# Substitutions in a nanobody designed against a DUF3617 family protein

The starting design is a nanobody (VHH) modelled against a DUF3617 family protein from Alphaproteobacteria, possibly a single domain of it. Every structure and outcome here is computed rather than measured, with each effect reflecting how favorable the modelled interface looks.

Target sequence: MRVKTVAFFALSTSLLSAGVFCGTASADDETVLMQLYGQRSWYMSCEIEQADGDRIASRERGRGAESFGRIAAQSVEFGLCDYSVAENGMLRVTLMLDDSTLDCPFTITEDGLCRAYFSGGSTGSFTLQPVSVTGSDTGS

Starting nanobody: EVQLVESGGGLVQAGGSLRLFCAASGFTISSYITAWLRQAPGKRREWVALIKSDGKTYYADSVKDRFTISRDNAKNTVSLQMNSLKPEDTAIYFCARADGHQFGLWGQGTQVTVSS

Co-folded model of the target and the binder:
């Protein structure tokens, strides 16, 4: 069974129902905001305000040798994420900024990805903020 | 000598009020994003309230309409007015400053205990 999920209200899925009676404005409009890859135990918790004022609370965690996670959101106005990584672990965070006005809170890697590596024992927090009006889509 | 110091924590009965203060030294607090976060025993740290340099404020759903974050630029402080307190609000409360997108400066925390 396949469930259409609206990411605006803490629902997220890449799956679409076969019975498309509640038509979506965009059929694949599930926007992955954040891709997570980690080793051992890790945790990511984000509270995200979308441009319409709705807020999404998303939590992802991993255990074992390797694990993956995803956080979905659209039209991010502001967000605050908390993370922790076990002493023997690691967490790689990639922000998907293709259709977003978000400023990268990390370093843009040489391959053009907004990506961070958090080492074992790390805890911390970061914000998700839109770029300034003049810089939202610049290729500077 | 850059630091944040929280104060104003204590024991209060459910339904009561408490005001926390976060005093900044070594920098101008209004030039940064300041947040209050909390951590209850056995739980992960969660954000509570945030004030941006332009004065815009944000609140977690669990505290919206009960807590108010404000800034006093003359005293170089951020405060958190907490009303209608519940036992679930019991935690260590931290203030933190963002440097860009990262929270790199933290206070030591102040304990808030809400009894029924």
């Amino acid at each position: 069974m396949r469930v259409k999920t609206v990411a605006f209200f803490a629902l997220s899925t890449s799956l679409l129902s076969a019975g498309v009676f509640c038509g979506t404005a965009s059929a694949d409009d599930e926007t992955v905001l954040m891709q997570l890859y980690g080793q051992r135990s890790w945790y990511m918790s984000c509270e995200i305000e979308q441009a319409d004022g709705d807020r999404i609370a998303s939590r992802e965690r991993g255990r074992g040798a390797e694990s993956f996670g995803r956080i979905a959101a659209q039209s991010v106005e502001f967000g605050l994420c908390d993370y922790s990584v076990a002493e023997n672990g690691m967490l790689r965070v990639t922000l998907m900024l293709d259709d977003s006005t978000l400023d990268c809170p990390f370093t843009i890697t040489e391959d053009g990805l907004c990506r961070a590596y958090f080492s074992g024992g790390s805890t911390g927090s970061f914000t998700l903020q839109p770029v300034s009006v003049t810089g939202s889509d610049t290729g500077s | 000598e850059v630091q944040l110091v929280e104060s104003g924590g204590g024991l209060v009965q459910a339904g009561g009020s408490l005001r926390l203060f976060c005093a900044a030294s070594g920098f101008t607090i209004s030039s940064y994003i300041t947040a209050w976060l909390r951590q209850a025993p056995g739980k992960r740290r969660e954000w509570v309230a945030l004030i941006k340099s332009d004065g815009k404020t944000y609140y977690a759903d669990s505290v919206k309409d009960r807590f108010t974050i404000s800034r006093d630029n003359a005293k170089n402080t951020v405060s958190l007015q907490m009303n209608s307190l519940k036992p679930e609000d019991t935690a260590i409360y931290f203030c933190a400053r963002a440097d860009g997108h990262q929270f790199g400066l933290w206070g030591q925390g102040t304990q808030v205990t809400v009894s029924s």

Residues are numbered sequentially along each chain, not by an antibody scheme.

The nanobody lies mainly against the target's strands. Its CDR2 residues L50 and Y58 meet target F78, while framework W47 rests on target E47 and L80. In CDR3, H101 hydrogen-bonds to target D103 and T127, and F103 lies on target L80, S125 and T127. Framework D61 forms a salt bridge with target R55, and framework R44 leans on target Y43, near the like charge of target R61.

Each mutant is built on and compared with the incumbent, the best design so far, which is initially the starting design.

## 1. L to Q at position 50

Binder L50, in CDR2, packs against target F78. This substitution is flagged for a predicted loss of affinity, and the incumbent stays. The mutant cannot be placed reliably on the target. A polar amide is probably a poorer partner than leucine for the phenyl ring.

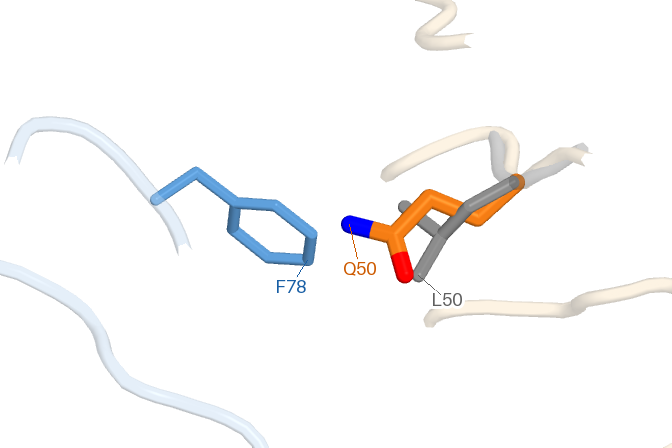
L to Q at position 50 is overlaid on the incumbent's pose near target F78, with the old side chain gray, the new one orange and target residues blue. These views use one predicted model apiece and draw its polar contacts as dashes; some don't hold up in repeat predictions, and the text doesn't count them.

## 2. F to L at position 103

Binder F103, in CDR3, lies across target L80, S125 and T127. Leucine here makes predicted binding weaker and is dropped. No convincing complex emerges. Leucine is still hydrophobic, so the loss may reflect a need for the ring's broad, flat face.

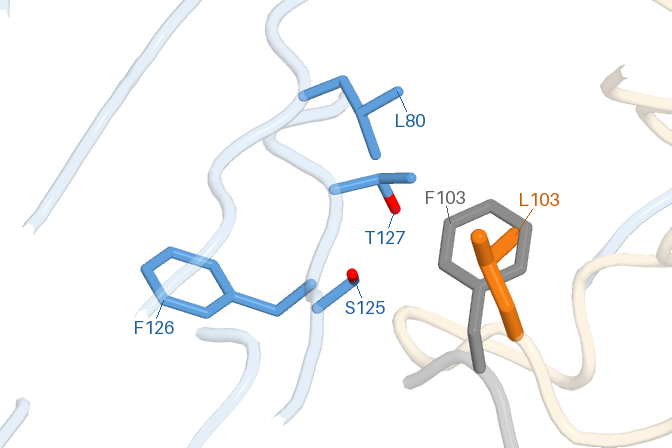
F to L at position 103 is shown with target L80, S125, F126 and T127.

## 3. L to F at position 50

This mutant puts an aromatic ring where binder L50 meets target F78. As far as binding the target goes, the substitution is predicted to be detrimental, and L50 stays. The binding mode becomes uncertain. With both glutamine and phenylalanine faring worse, the site seems to favor leucine's shape as well as its nonpolar character.

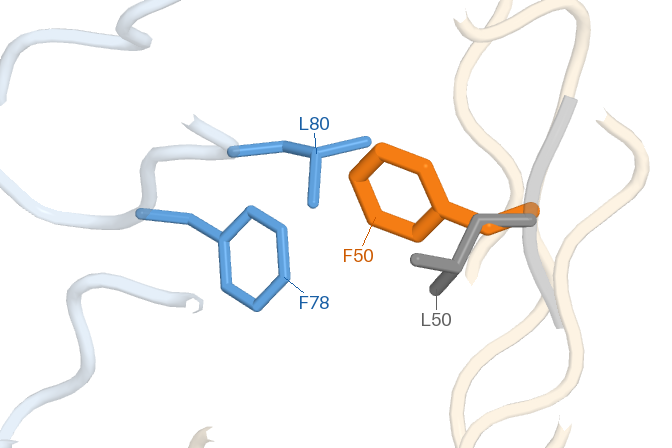
L to F at position 50 is shown with target F78 and L80.

## 4. I to V at position 33 and F to Y at position 103

Binder I33, in CDR1, only grazes target Q129, while binder F103 covers target L80, S125 and T127. Assuming the binder acquires both substitutions, the complex is expected to be less stable, so neither is kept. The mutant has no dependable pose. Tyrosine's hydroxyl may be hard to accommodate, but the shortening at position 33 could also be responsible.

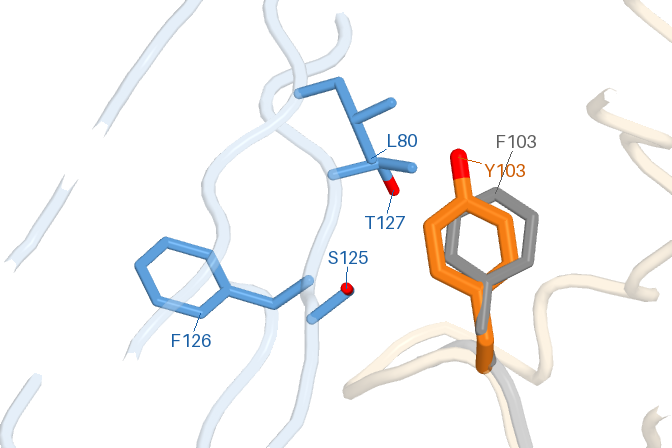
F to Y at position 103 is shown with target L80, S125, F126 and T127.

## 5. I to V at position 33 and K to R at position 56

Binder I33 brushes target Q129, and binder K56, in CDR2, has no lasting contact with the target. The pair is flagged for a predicted drop in affinity and is set aside. Again the placement is unresolved, and the old contacts offer little explanation. Valine at 33 is common to this mutant and the previous one, but neither isolates it.

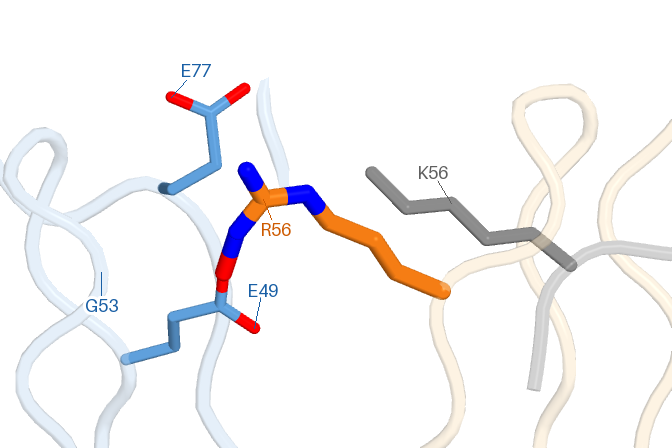
K to R at position 56 is shown with target E49, G53 and E77.

## 6. F to H at position 103

Histidine replaces the binder's phenyl ring over target L80, S125 and T127. The substitution makes modelled binding weaker, and F103 stays. The mutant finds no well-defined position. Histidine is flat but smaller and more polar, so this result and the leucine one suggest a need for a ring that is both broad and nonpolar.

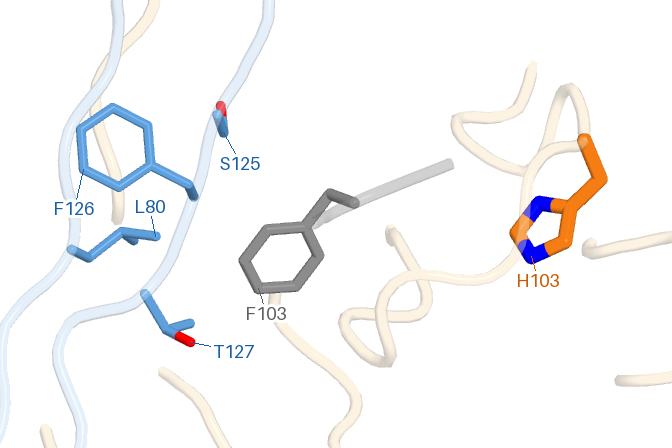
F to H at position 103 is overlaid on the incumbent's pose beside target L80, S125, F126 and T127.

## 7. L to T at position 50

Threonine takes the place of binder L50 against target F78. For binding the target, it is predicted to be detrimental and is not kept. The complex is too uncertain to show new contacts. Shorter and partly polar, threonine probably cannot reproduce leucine's fit against the ring.

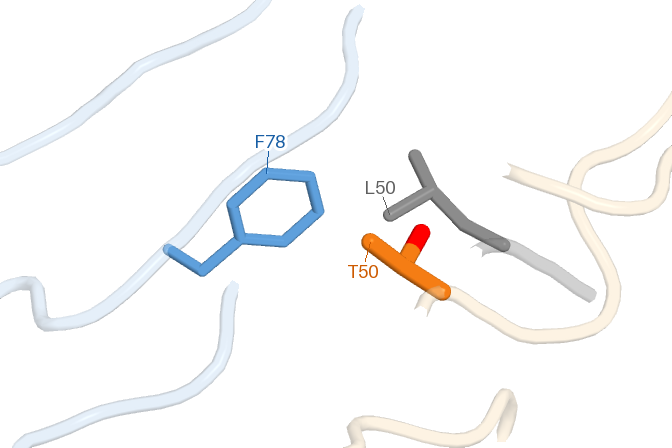
T replaces L at position 50 in this view with target F78.

## 8. H to Q at position 101 and F to S at position 103

Binder H101 packs against target D103 and P105 and hydrogen-bonds to target D103 and T127, while binder F103 covers target L80, S125 and T127. With both substitutions, the complex is expected to be less stable, and the incumbent holds. No reliable arrangement is found. Losing two CDR3 rings plausibly removes much of the loop's packing, though their shares cannot be separated.

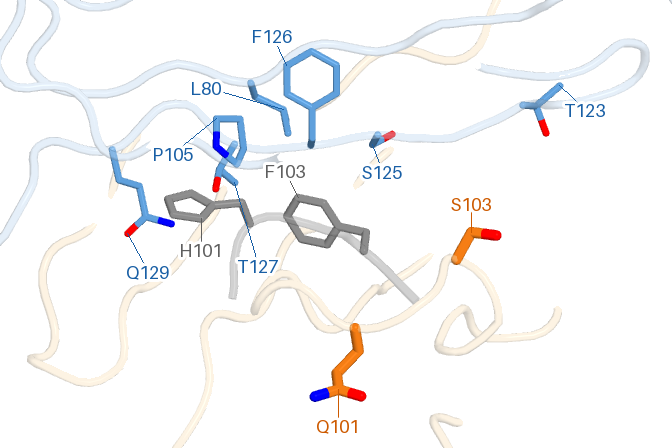
H to Q at position 101 and F to S at position 103 are overlaid on the incumbent's pose near target L80, P105, S125 and T127.

## 9. Y to W at position 58

Binder Y58, in CDR2, rests on target E49 and F78. The substitution is flagged for a large predicted gain in affinity, and this mutant becomes the incumbent.

W58 packs against a different set of target residues: E47, R55 and L80. Elsewhere, binder R45 gains a salt bridge with target D82 and binder L50 reaches target L80, while binder H101 loses a backbone hydrogen bond to target T127. The larger indole probably suits this patch because it can cover both a leucine and the hydrocarbon stems of charged side chains.

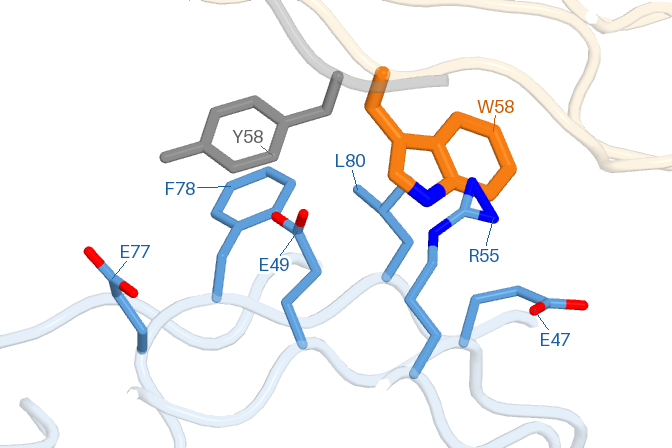
Y to W at position 58 is shown with target E47, E49, R55, F78 and L80.

## 10. Q to F at position 102

Binder Q102, in CDR3, hydrogen-bonds to the backbone of target P105. Phenylalanine leaves predicted binding about the same, so the incumbent is unchanged. The new ring nestles against target F106, F118 and F126. That aromatic packing may roughly offset the lost hydrogen bond.

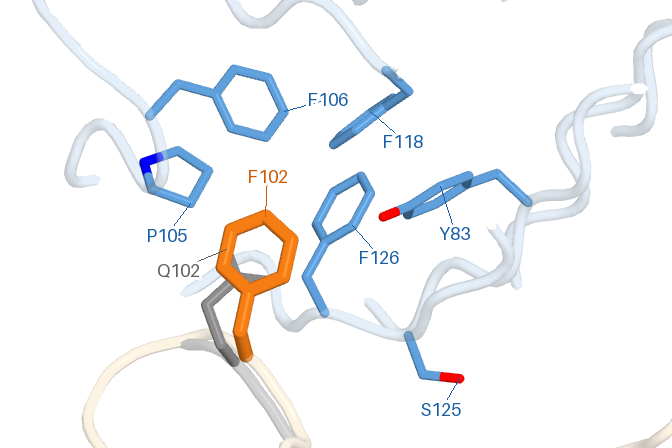
Q to F at position 102 is shown with target P105, F106, F118 and F126.

## 11. I to F at position 33

In the incumbent, binder I33 makes only glancing contact with target F78, T127 and Q129. As far as binding goes, phenylalanine is predicted to be beneficial, and it joins W58 in the new incumbent.

F33 packs against target F78 and Q129, and binder F103 gains packing on target L80. The larger side chain probably fills a gap that isoleucine leaves open.

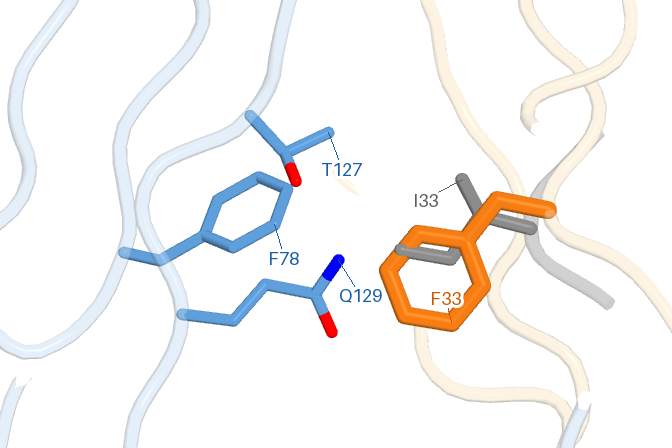
I to F at position 33 is shown with target F78, T127 and Q129.

## 12. F to L at position 103

Binder F103 now lies on target L80, S125, F126 and T127, with a backbone-to-backbone hydrogen bond to S125. Assuming this incumbent acquires leucine there, the complex is expected to be far less stable, so F103 stays.

L103 keeps the hydrogen bond but packs only against target S125. Binder W47 also loses target C81, and binder L50 loses target L80. The phenyl ring seems to span the strands in a way that helps seat other binder residues too.

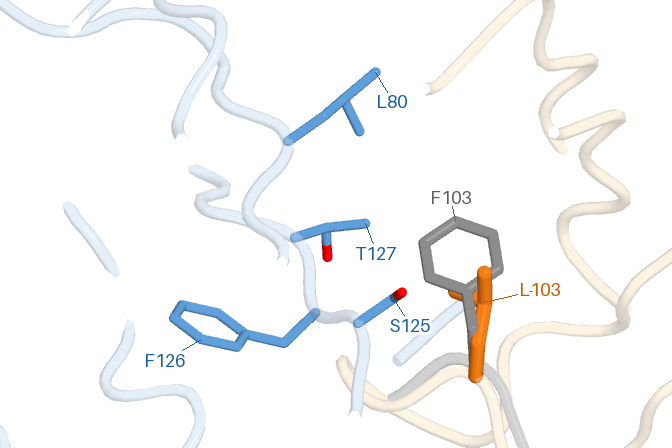
F to L at position 103 is shown with target L80, S125, F126 and T127.

## 13. S to V at position 31

Binder S31, in CDR1, skims target T138 near the end of the chain. The substitution is flagged as making little predicted difference to affinity and is not adopted. V31 has no persistent target contact, which suggests that this position lies outside the working interface.

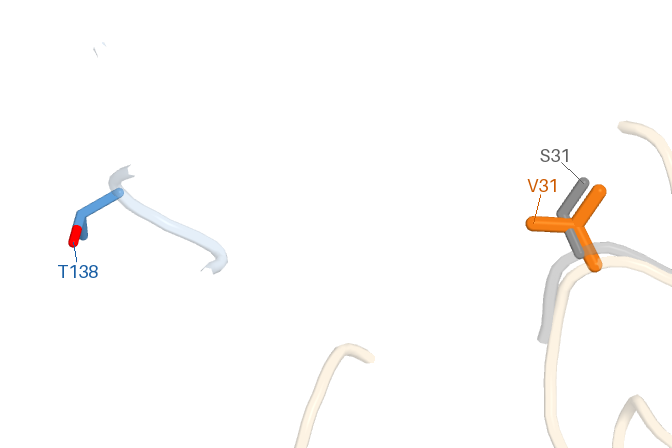
S to V at position 31 is shown with target T138.

## 14. D to N at position 54 and Q to F at position 102

Binder D54, in CDR2, makes no consistent target contact, and binder Q102 hydrogen-bonds to the backbone of target P105. Together the substitutions make predicted binding stronger, and both enter the incumbent.

F102 packs against target P105, F106, F118 and F126, while N54 still has no regular partner. Binder H101 regains its backbone hydrogen bond to target T127, binder W106 meets target S125, and binder F103 loses target L80.

The aromatic cluster is an appealing explanation, but F102 alone made little difference before F33 arrived. The gain could depend on that new background, on removing the charge at 54, or on both.

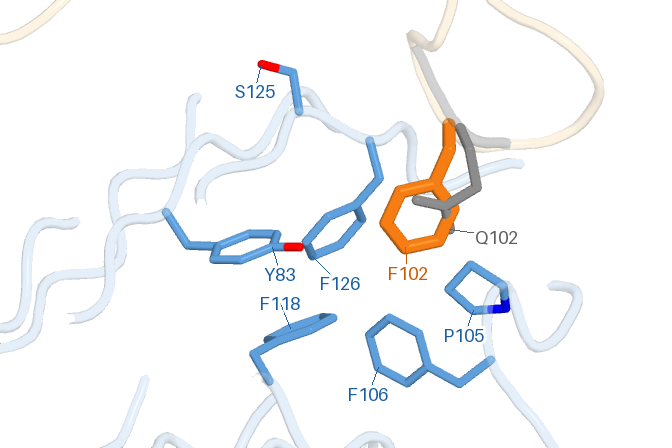
Q to F at position 102 is shown with target Y83, P105, F106, F118 and F126.

## 15. L to F at position 50 and K to E at position 52

Binder L50 contacts target F78 and L80, and binder K52, also in CDR2, lies against target F78. For binding the target, the pair is predicted to be strongly detrimental and is discarded. The mutant has no credible pose. Phenylalanine at 50 already fared worse alone in the starting design, and a charge reversal facing a surface that carries target E47 and E49 may add to the cost.

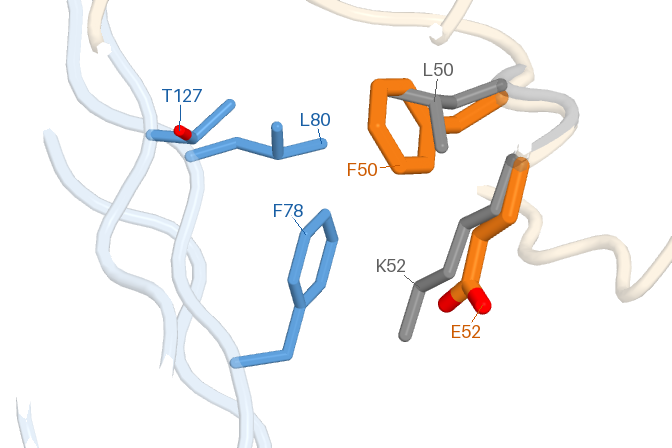
L to F at position 50 and K to E at position 52 are overlaid on the incumbent's pose near target F78, L80 and T127.

## 16. L to Y at position 50 and G to N at position 100

Binder L50 sits on target F78 and L80, while binder G100, in CDR3, just brushes target T127 and Q129. With both substitutions, the complex is expected to be much less stable, and the incumbent stands. The modelling does not settle on a placement. Tyrosine may crowd leucine's niche, and asparagine may disturb the loop; either could account for the result.

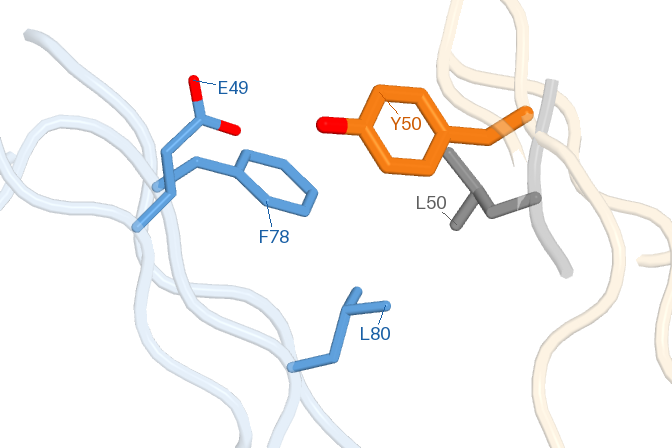
L to Y at position 50 is shown with target E49, F78 and L80.

## 17. G to L at position 100

Binder G100 makes only faint contact with target T127 and Q129. The substitution is flagged for a large predicted loss of affinity, and glycine stays.

L100 merely grazes target D103, T127 and Q129, while binder L50 loses target L80. These small changes do not fully explain the loss. Glycine may permit a backbone shape or close approach that CDR3 needs.

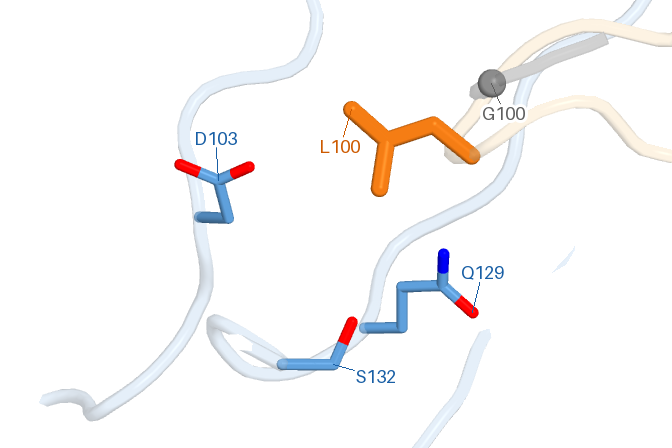
G to L at position 100 is shown with target D103, Q129 and S132.

## The resulting design

The best design is mutant 14, with a confidently modelled interface and far stronger predicted binding than the start. It carries I to F at position 33, D to N at position 54, Y to W at position 58 and Q to F at position 102.

Final nanobody: EVQLVESGGGLVQAGGSLRLFCAASGFTISSYFTAWLRQAPGKRREWVALIKSNGKTWYADSVKDRFTISRDNAKNTVSLQMNSLKPEDTAIYFCARADGHFFGLWGQGTQVTVSS

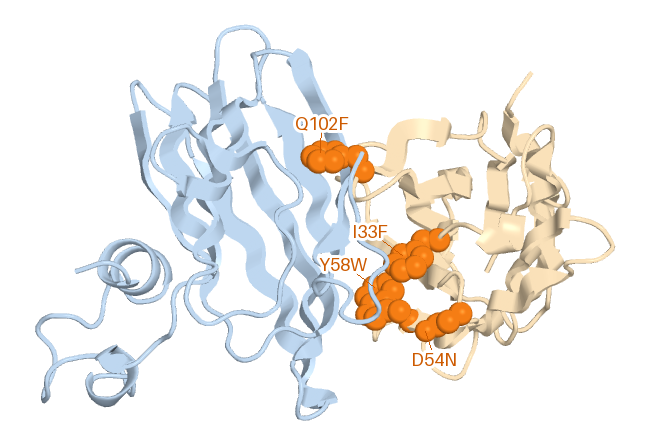
The final complex shows the target in pale blue and the binder in pale orange, with side chains that differ from the start as orange spheres.

## What this target wants from a binder

The predictions favor close nonpolar packing around target F78 and L80. On the binder, that means tryptophan at 58, the largest single gain, phenylalanine at 33 and leucine at 50, alongside W47 and K52.

In CDR3, they favor glycine at 100 and phenylalanine at 103, over target S125 and T127. Binder H101 supplies hydrogen bonds to target D103 and T127, though it is never varied alone. Phenylalanine at 102 fits the target's F106, F118 and F126 cluster, but shows a gain only in company with N54 and F33. Salt bridges from binder R45 to target D82 and from binder D61 to target R55 complete the modelled interface, although neither is tested directly.

The predictions argue against polar or aromatic replacements for binder L50, smaller or more polar side chains at 103, and bulk at 100. Added hydrophobic surface appears useful only where the target has room and a partner for it.